The target is an N-acetyltransferase from Enterobacterales, possibly one domain of it: MKIVPYEPQHLLLIKPQPSQESLERTPERAAQLAQYESFTGLIGDRVVAIGGLVELNPIRAYLYLIVTDDIQHQWIQLYRVARRLIGLALNDYIRLETLSAFPEADRWLELIGFQFEGVMRRAGPDGCDAKMYSIVRVDDAVHTISQQ

The starting binder is a nanobody: QVQLVESGGGLVQPGGSLRLSCAASGSTSGINIRGWYRQAPGKQRELVAHIYSLGLTKYADSVKGRFTISRDNAKNTVYLQMNSLKPEDTAVYYCNEKRGKFYLGLGGGRDATDSWGQGTQVTVSS

Predicted complex (target, then binder):
């Protein structure tokens, strides 16, 4: 799998795995993702992954990832990209968060350093439950203040 | 919030080289896309190159193989090395930073921001 900068056509071409089939893939959304730190995973010319980071506020960011069924042999390379992006993001964000709606993601999210926080009832795009995962940056100053 | 200052423009002969610098101050850390755009007289501003926090790069077709964008995060500076310059490369070059955000109607998100430098003139003429 080759990692390249995201282009709007990549969102229009991707065929997401079933649990992500309802994700909005309009030309307007495709242009919006180009404003984020977004990447595309390719096998040859086929789009197999799109992901990136979105700032939610000055200290929180959201990791998004759209994958195809072809991704099952590419999790290690996605791991490496995700770990690098997480490392860069934790220089500026105290909290990274993501939602999981399919079981294969749960273990992979834990391997890249996310911790399960809870079930968000009916928060999935089809009204399914979603699992909230997060990484919270820990430093000595924050721990000292929080314990007092 | 972020202030961008370009330098390194000037007059150069065809086939020559220039290196542009874009120094950033203010809120410069974090995940962002840095880049260069250019605008010739009477034309629309066009993308020249982007560099991503992951280190990925993207170039306009007209400059591929001749221009190289690079990033020094310790100095908060982005460079554009321009080789094999042509008269068609004559323009004002602007550096840019994009910080993509999700607008939250009820949340605490910030507006998407696009920050621009003042521009530096590049002239390629014999």

The site combines target strands carrying Pro5, Glu37 and Glu55 with helices carrying Gln35, Leu85, Leu88 and Asp92. All three binder loops, CDR1, CDR2 and CDR3, reach it. Numbering is sequential along each chain and follows no antibody scheme.

Every structure and change in binding here is computed, not measured. Each step starts from the best design so far, called the reference.

## Step 1: S53Y

Problem: Binder Ser53, in CDR2, makes a backbone hydrogen bond to target Glu37. Is S53Y worse at binding than the starting design?

Solution: No, it is predicted to be better and becomes the reference. Tyrosine keeps that bond, lies against target Glu37, Leu88, Ala89 and Asp92, and hydrogen-bonds to Asp92 and the Leu88 backbone. The ring probably fills space that serine leaves empty, though the pose also shifts.

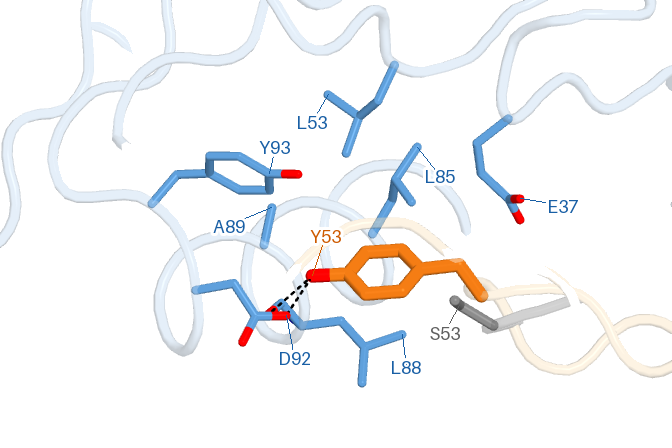
S53Y, with the old side chain gray, the new one orange, and target residues including Glu37, Leu88 and Asp92 blue. Throughout, dashed lines are the polar contacts of just the one model drawn; a bond that most other predictions lack is treated as absent in the text.

## Step 2: K101R

Problem: Binder Lys101, in CDR3, has no steady contact in the reference. Where does K101R stand?

Solution: Ahead in predicted binding, so it is carried forward. Arginine forms a salt bridge with target Glu55, perhaps because its broad charged group reaches the carboxylate more easily. Binder Phe102 and Tyr103 gain hydrogen bonds to that glutamate, while binder Arg110 loses its bridge to it.

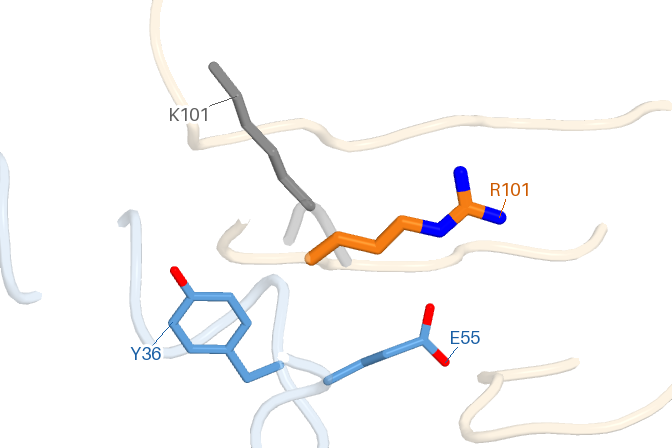
K101R near target Tyr36 and Glu55, with the old binder laid onto the new pose.

## Step 3: L104M

Problem: Binder Leu104, in CDR3, makes no lasting contact. Predict the consequence of L104M for target engagement.

Solution: Probably no change, and the reference stays. Methionine finds no partner either, which likely explains the tie.

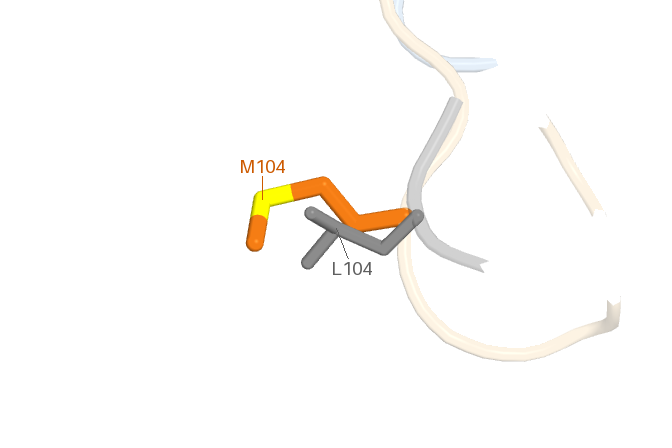
L104M, with no target residue close enough to draw.

## Step 4: I31F+Y53S

Problem: Binder Ile31, in CDR1, touches target Glu37, Leu53 and Tyr93, while binder Tyr53 spans target Glu37 and the helix around Leu88. Would I31F+Y53S be preferred over the reference?

Solution: No, the reference is predicted to bind far better. Phe31 adds contacts with target Leu85 and Ala89 but loses a backbone hydrogen bond to Tyr93, and Ser53 gives up the helix. Undoing step 1 plausibly contributes, but the two effects cannot be separated.

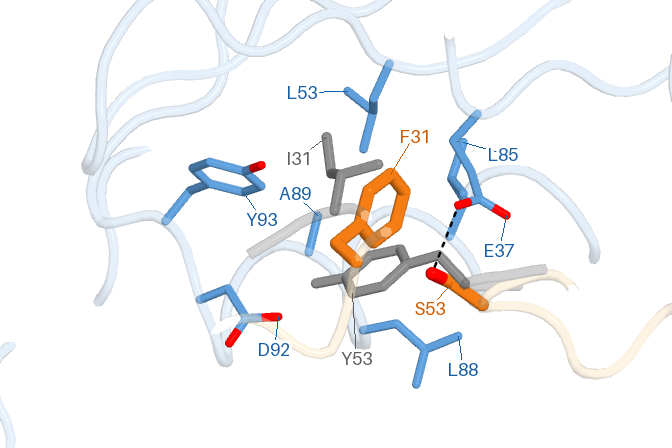
I31F+Y53S among target Glu37, Leu53, Leu88 and Tyr93.

## Step 5: L54Y

Problem: Binder Leu54, in CDR2, nestles against target Phe39, Arg84 and Leu85. So if I introduce L54Y, does binding go down?

Solution: Yes, predicted binding drops sharply. Tyrosine keeps the backbone hydrogen bonds to target Glu37 and Arg84 but trades Phe39 for Val81. This largely hydrophobic pocket seems to suit a compact side chain better than a long, polar-tipped ring.

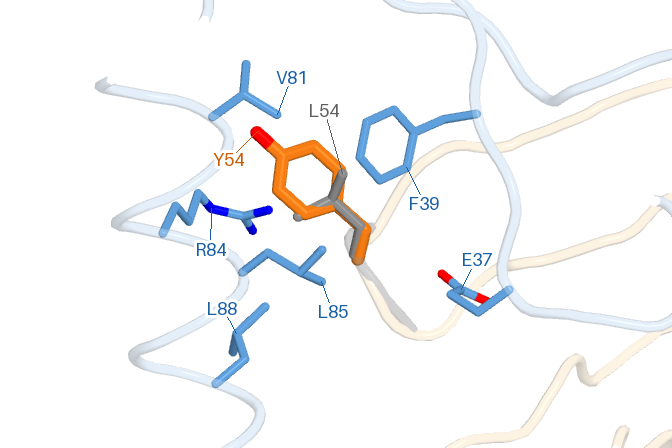
L54Y beside target Phe39, Val81, Arg84 and Leu85.

## Step 6: Y103H

Problem: Binder Tyr103, in CDR3, hydrogen-bonds to target Glu55 and also touches Leu56 and Asn57. Is Y103H worse at binding than the reference?

Solution: No, they are predicted to be comparable, and the reference stays. Histidine holds no steady contact, while binder Arg101 picks up target Leu56. The tyrosine's contacts therefore look dispensable.

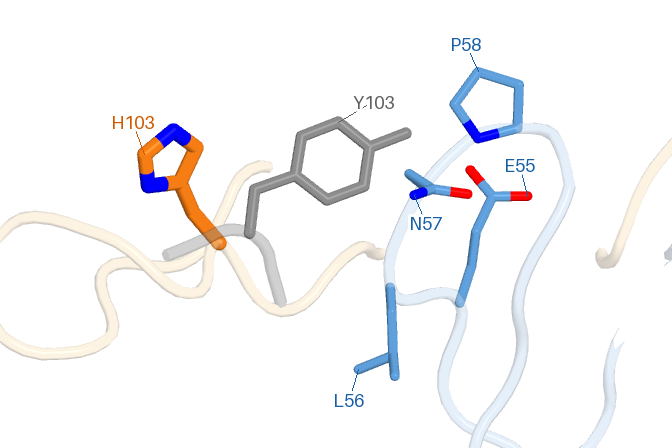
Y103H near target Glu55, Leu56 and Asn57.

## Step 7: L54R+G55T

Problem: Binder Leu54 sits by target Phe39, Arg84 and Leu85, while its CDR2 neighbor Gly55 has no regular partner. Where does L54R+G55T stand relative to the reference?

Solution: Far behind in predicted binding. The variant cannot be placed reliably, so its contacts are unknown. A positive charge in a greasy pocket beside target Arg84 is a plausible cause, but losing glycine's flexibility could also matter.

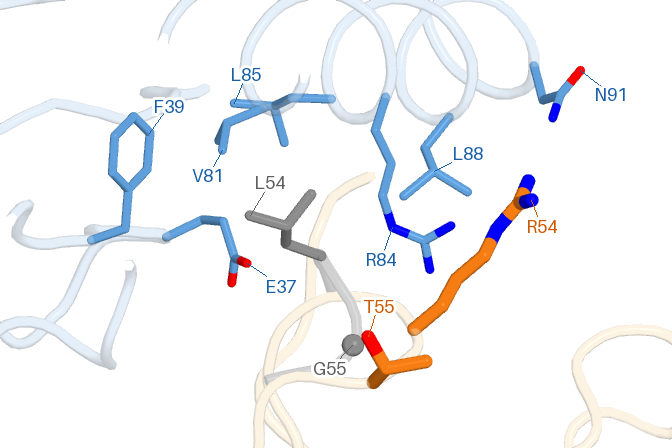
L54R+G55T laid onto the earlier design's pose, near target Phe39, Arg84 and Leu85.

## Step 8: R101F

Problem: Binder Arg101 pairs its charge with target Glu55. Predict the consequence of R101F for engagement.

Solution: Probably weaker engagement. Phenylalanine still touches the glutamate but cannot form a salt bridge, and binder Tyr103 loses its hydrogen bond there. Since lysine also trails arginine, both charge and shape seem to count.

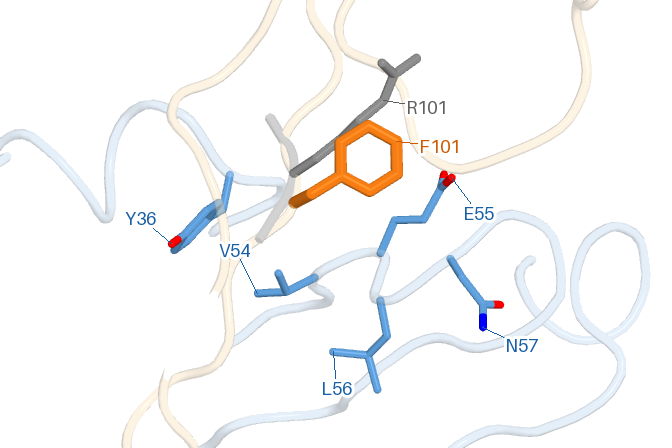
R101F beside target Tyr36, Glu55 and Leu56.

## Step 9: Y53R

Problem: Binder Tyr53 covers target Leu88 and Ala89 and hydrogen-bonds to Asp92. Would Y53R be preferred over the reference?

Solution: No, the reference is expected to bind far better, and no dependable pose emerges for the variant. Although target Glu37 and Asp92 offer negative charges, a flexible, positive side chain apparently cannot replace the ring's fit.

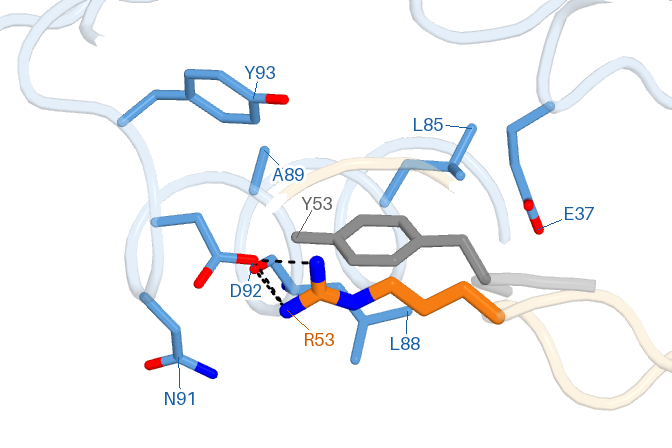
Y53R with target Glu37, Leu88, Ala89 and Asp92.

## Step 10: K58D+A112S

Problem: Binder Lys58, in CDR2, forms a salt bridge with target Glu7, and binder Ala112, in CDR3, rests against target Gln35. So if I introduce K58D+A112S, does binding go down?

Solution: Yes, computed binding drops. Asp58 loses the bridge and only grazes target Pro5, while Ser112 hardly reaches Gln35. Either loss, or both, could be responsible.

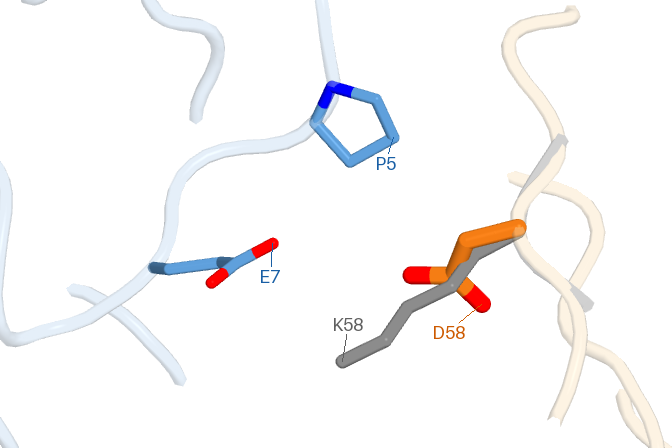
K58D near target Pro5 and Glu7.

## Step 11: G30Y

Problem: Binder Gly30, in CDR1, makes a backbone hydrogen bond to target Asp92. Is G30Y worse at binding than the reference?

Solution: Yes, it is predicted to be worse. Tyrosine touches target Asp92 and Tyr93, but the backbone bond disappears, as does the bridge from binder Arg101 to target Glu55. Glycine may allow a close approach that a bulky residue disturbs.

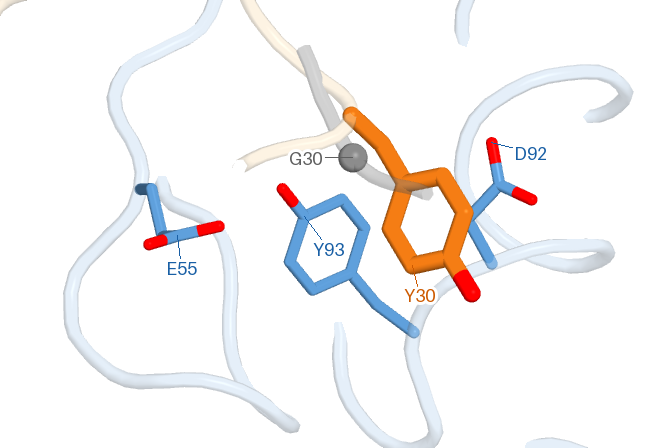
G30Y near target Glu55, Asp92 and Tyr93.

## Step 12: Y53W

Problem: Binder Tyr53 lies between target Glu37 and the helix, hydrogen-bonding to Asp92 and the Leu88 backbone. Where does Y53W stand relative to the reference?

Solution: Far behind in the prediction, with no trustworthy pose. Tryptophan is larger and lacks the hydroxyl. Taken with serine and arginine, this suggests that the position needs tyrosine's particular size and hydrogen bonding.

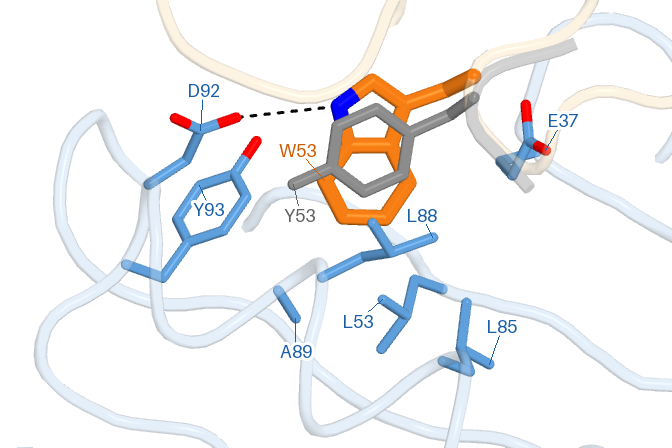
Y53W with target Glu37, Leu85, Leu88 and Asp92.

## Step 13: R110F

Problem: Binder Arg110, in CDR3, touches target Gln32 and lies close to target Arg29. Predict the consequence of R110F for engagement.

Solution: Probably stronger engagement, and this becomes the reference. Phenylalanine spreads across target Gln32, Gln35 and Tyr36, and binder Leu104 now meets target Leu56. Relief of charge repulsion and broader packing are both likely contributors.

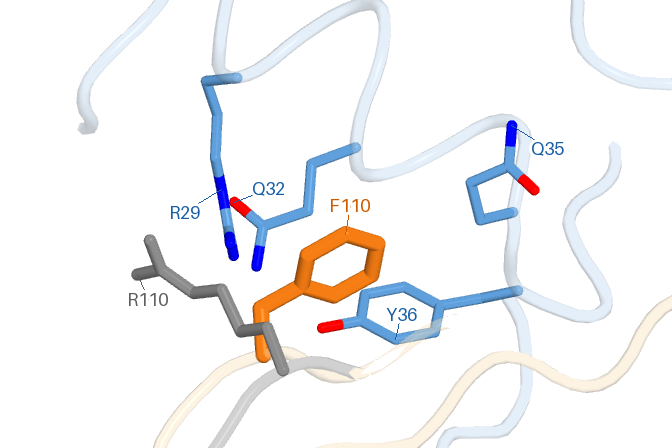
R110F beside target Arg29, Gln32, Gln35 and Tyr36.

## Step 14: F110L

Problem: Binder Phe110 covers target Gln32, Gln35 and Tyr36. Would F110L be preferred over the reference?

Solution: No, the reference is modelled to bind better. Leucine keeps target Gln32 and Tyr36 but misses Gln35. Since leucine is also uncharged, the ring seems to offer something beyond removing repulsion.

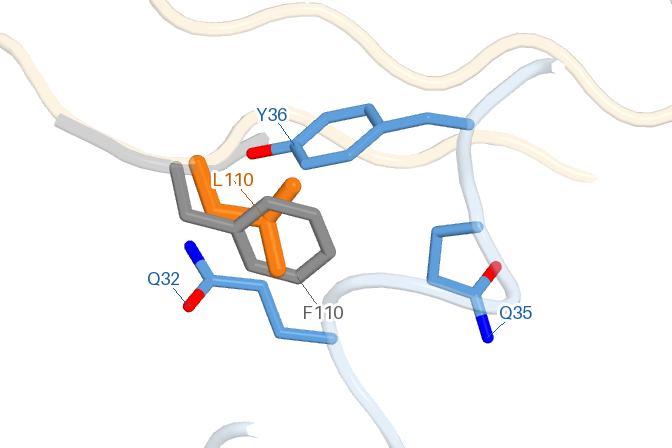
F110L against target Gln32, Gln35 and Tyr36.

## Step 15: A112G

Problem: Binder Ala112 leans on target Gln35. So if I introduce A112G, does binding go down?

Solution: Yes, it is expected to drop. Glycine loses the contact, suggesting that even a methyl group matters here. A more flexible loop may add to the cost.

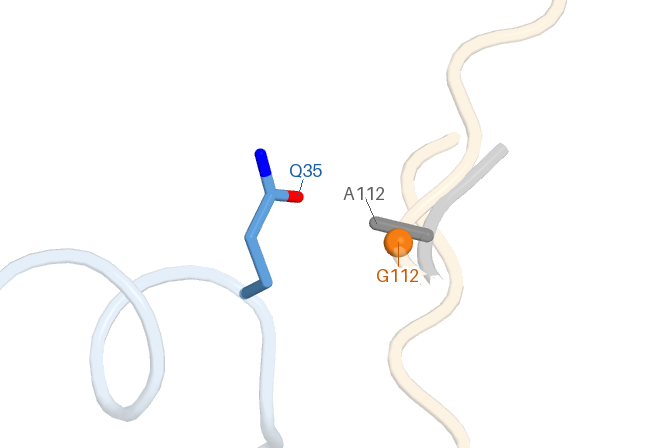
A112G next to target Gln35.

## Step 16: Y52H

Problem: Binder Tyr52, in CDR2, lies against target Pro5 and Glu37. Is Y52H worse at binding than the reference?

Solution: Yes, predicted binding is worse. Histidine keeps both contacts and adds a hydrogen bond to Glu37, while binder Ile31 loses touch with target Glu55. These contacts do not clearly explain the result, though tyrosine's larger ring may fit better.

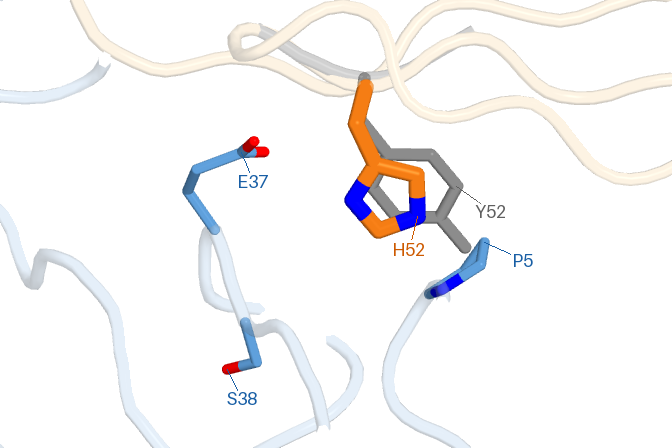
Y52H beside target Pro5, Glu37 and Ser38.

## Step 17: I31L+Y103N

Problem: Binder Ile31 contacts target Glu37, Leu53, Glu55 and Tyr93, while binder Tyr103 now only brushes target Leu56. Where does I31L+Y103N stand?

Solution: Ahead in predicted binding, so both replacements enter the reference. Leu31 and Asn103 make the same contacts as their predecessors, leaving the gain unexplained. Neither can take the credit alone.

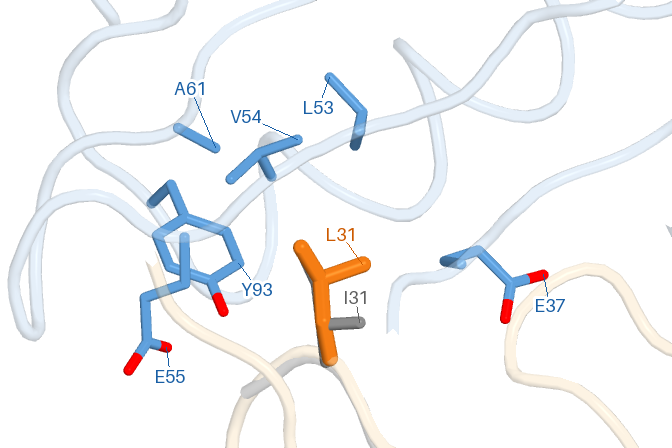
I31L among target Glu37, Leu53, Glu55 and Tyr93.

## Step 18: K98R

Problem: Binder Lys98, in CDR3, just grazes target Gln35. Predict the consequence of K98R for engagement.

Solution: Probably no change, so lysine stays. Arginine rests against Gln35 and hydrogen-bonds to it, but the cost of shedding water and ordering a long side chain may cancel the benefit.

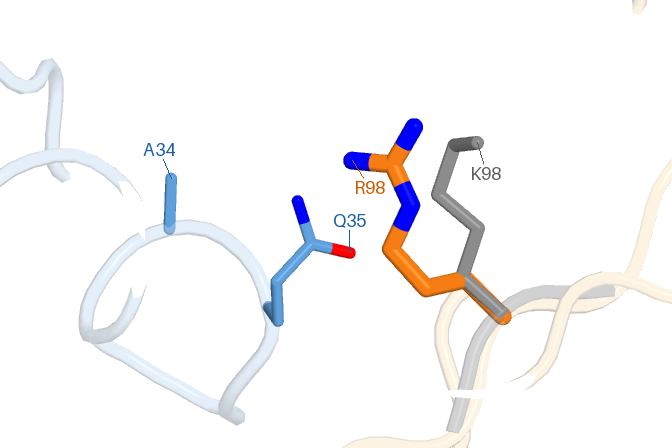
K98R near target Ala34 and Gln35.

## The final design

The best design comes from step 17, carries I31L+S53Y+K101R+Y103N+R110F, and is predicted to bind far better than the start, with a confidently modelled interface.

Its sequence is: QVQLVESGGGLVQPGGSLRLSCAASGSTSGLNIRGWYRQAPGKQRELVAHIYYLGLTKYADSVKGRFTISRDNAKNTVYLQMNSLKPEDTAVYYCNEKRGRFNLGLGGGFDATDSWGQGTQVTVSS

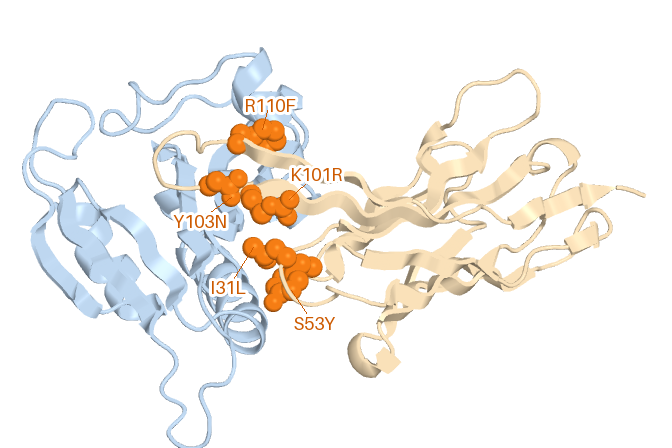
The final complex, with the target pale blue, the binder pale orange, and side chains that differ from the start as orange spheres.

## What this target wants

In the binder's CDR2, the predictions favor tyrosine at 53, linking target Glu37 to the helix at Leu88 and Asp92. They favor compact, hydrophobic leucine at 54, against target Arg84 and Leu85, and tyrosine over histidine at 52. Binder Lys58 pairs with target Glu7, although its contribution is never isolated.

In CDR1, they favor glycine at 30 and accommodate an aliphatic side chain at 31. In CDR3, they favor arginine at 101 beside target Glu55, though the final model shows contact without the salt bridge. Phenylalanine at 110 and alanine at 112 cover the patch around target Gln35, while binder Gly100 and Phe102 pair with the target backbone. Binder positions 98, 103 and 104 tolerate the replacements tried.

The predictions argue against bulky rings at binder positions 30 and 54, arginine or tryptophan at 53, a positive charge facing target Arg29, and trimming Phe110 or Ala112. An added hydrogen bond, as at binder position 52 or 98, does not by itself improve predicted binding.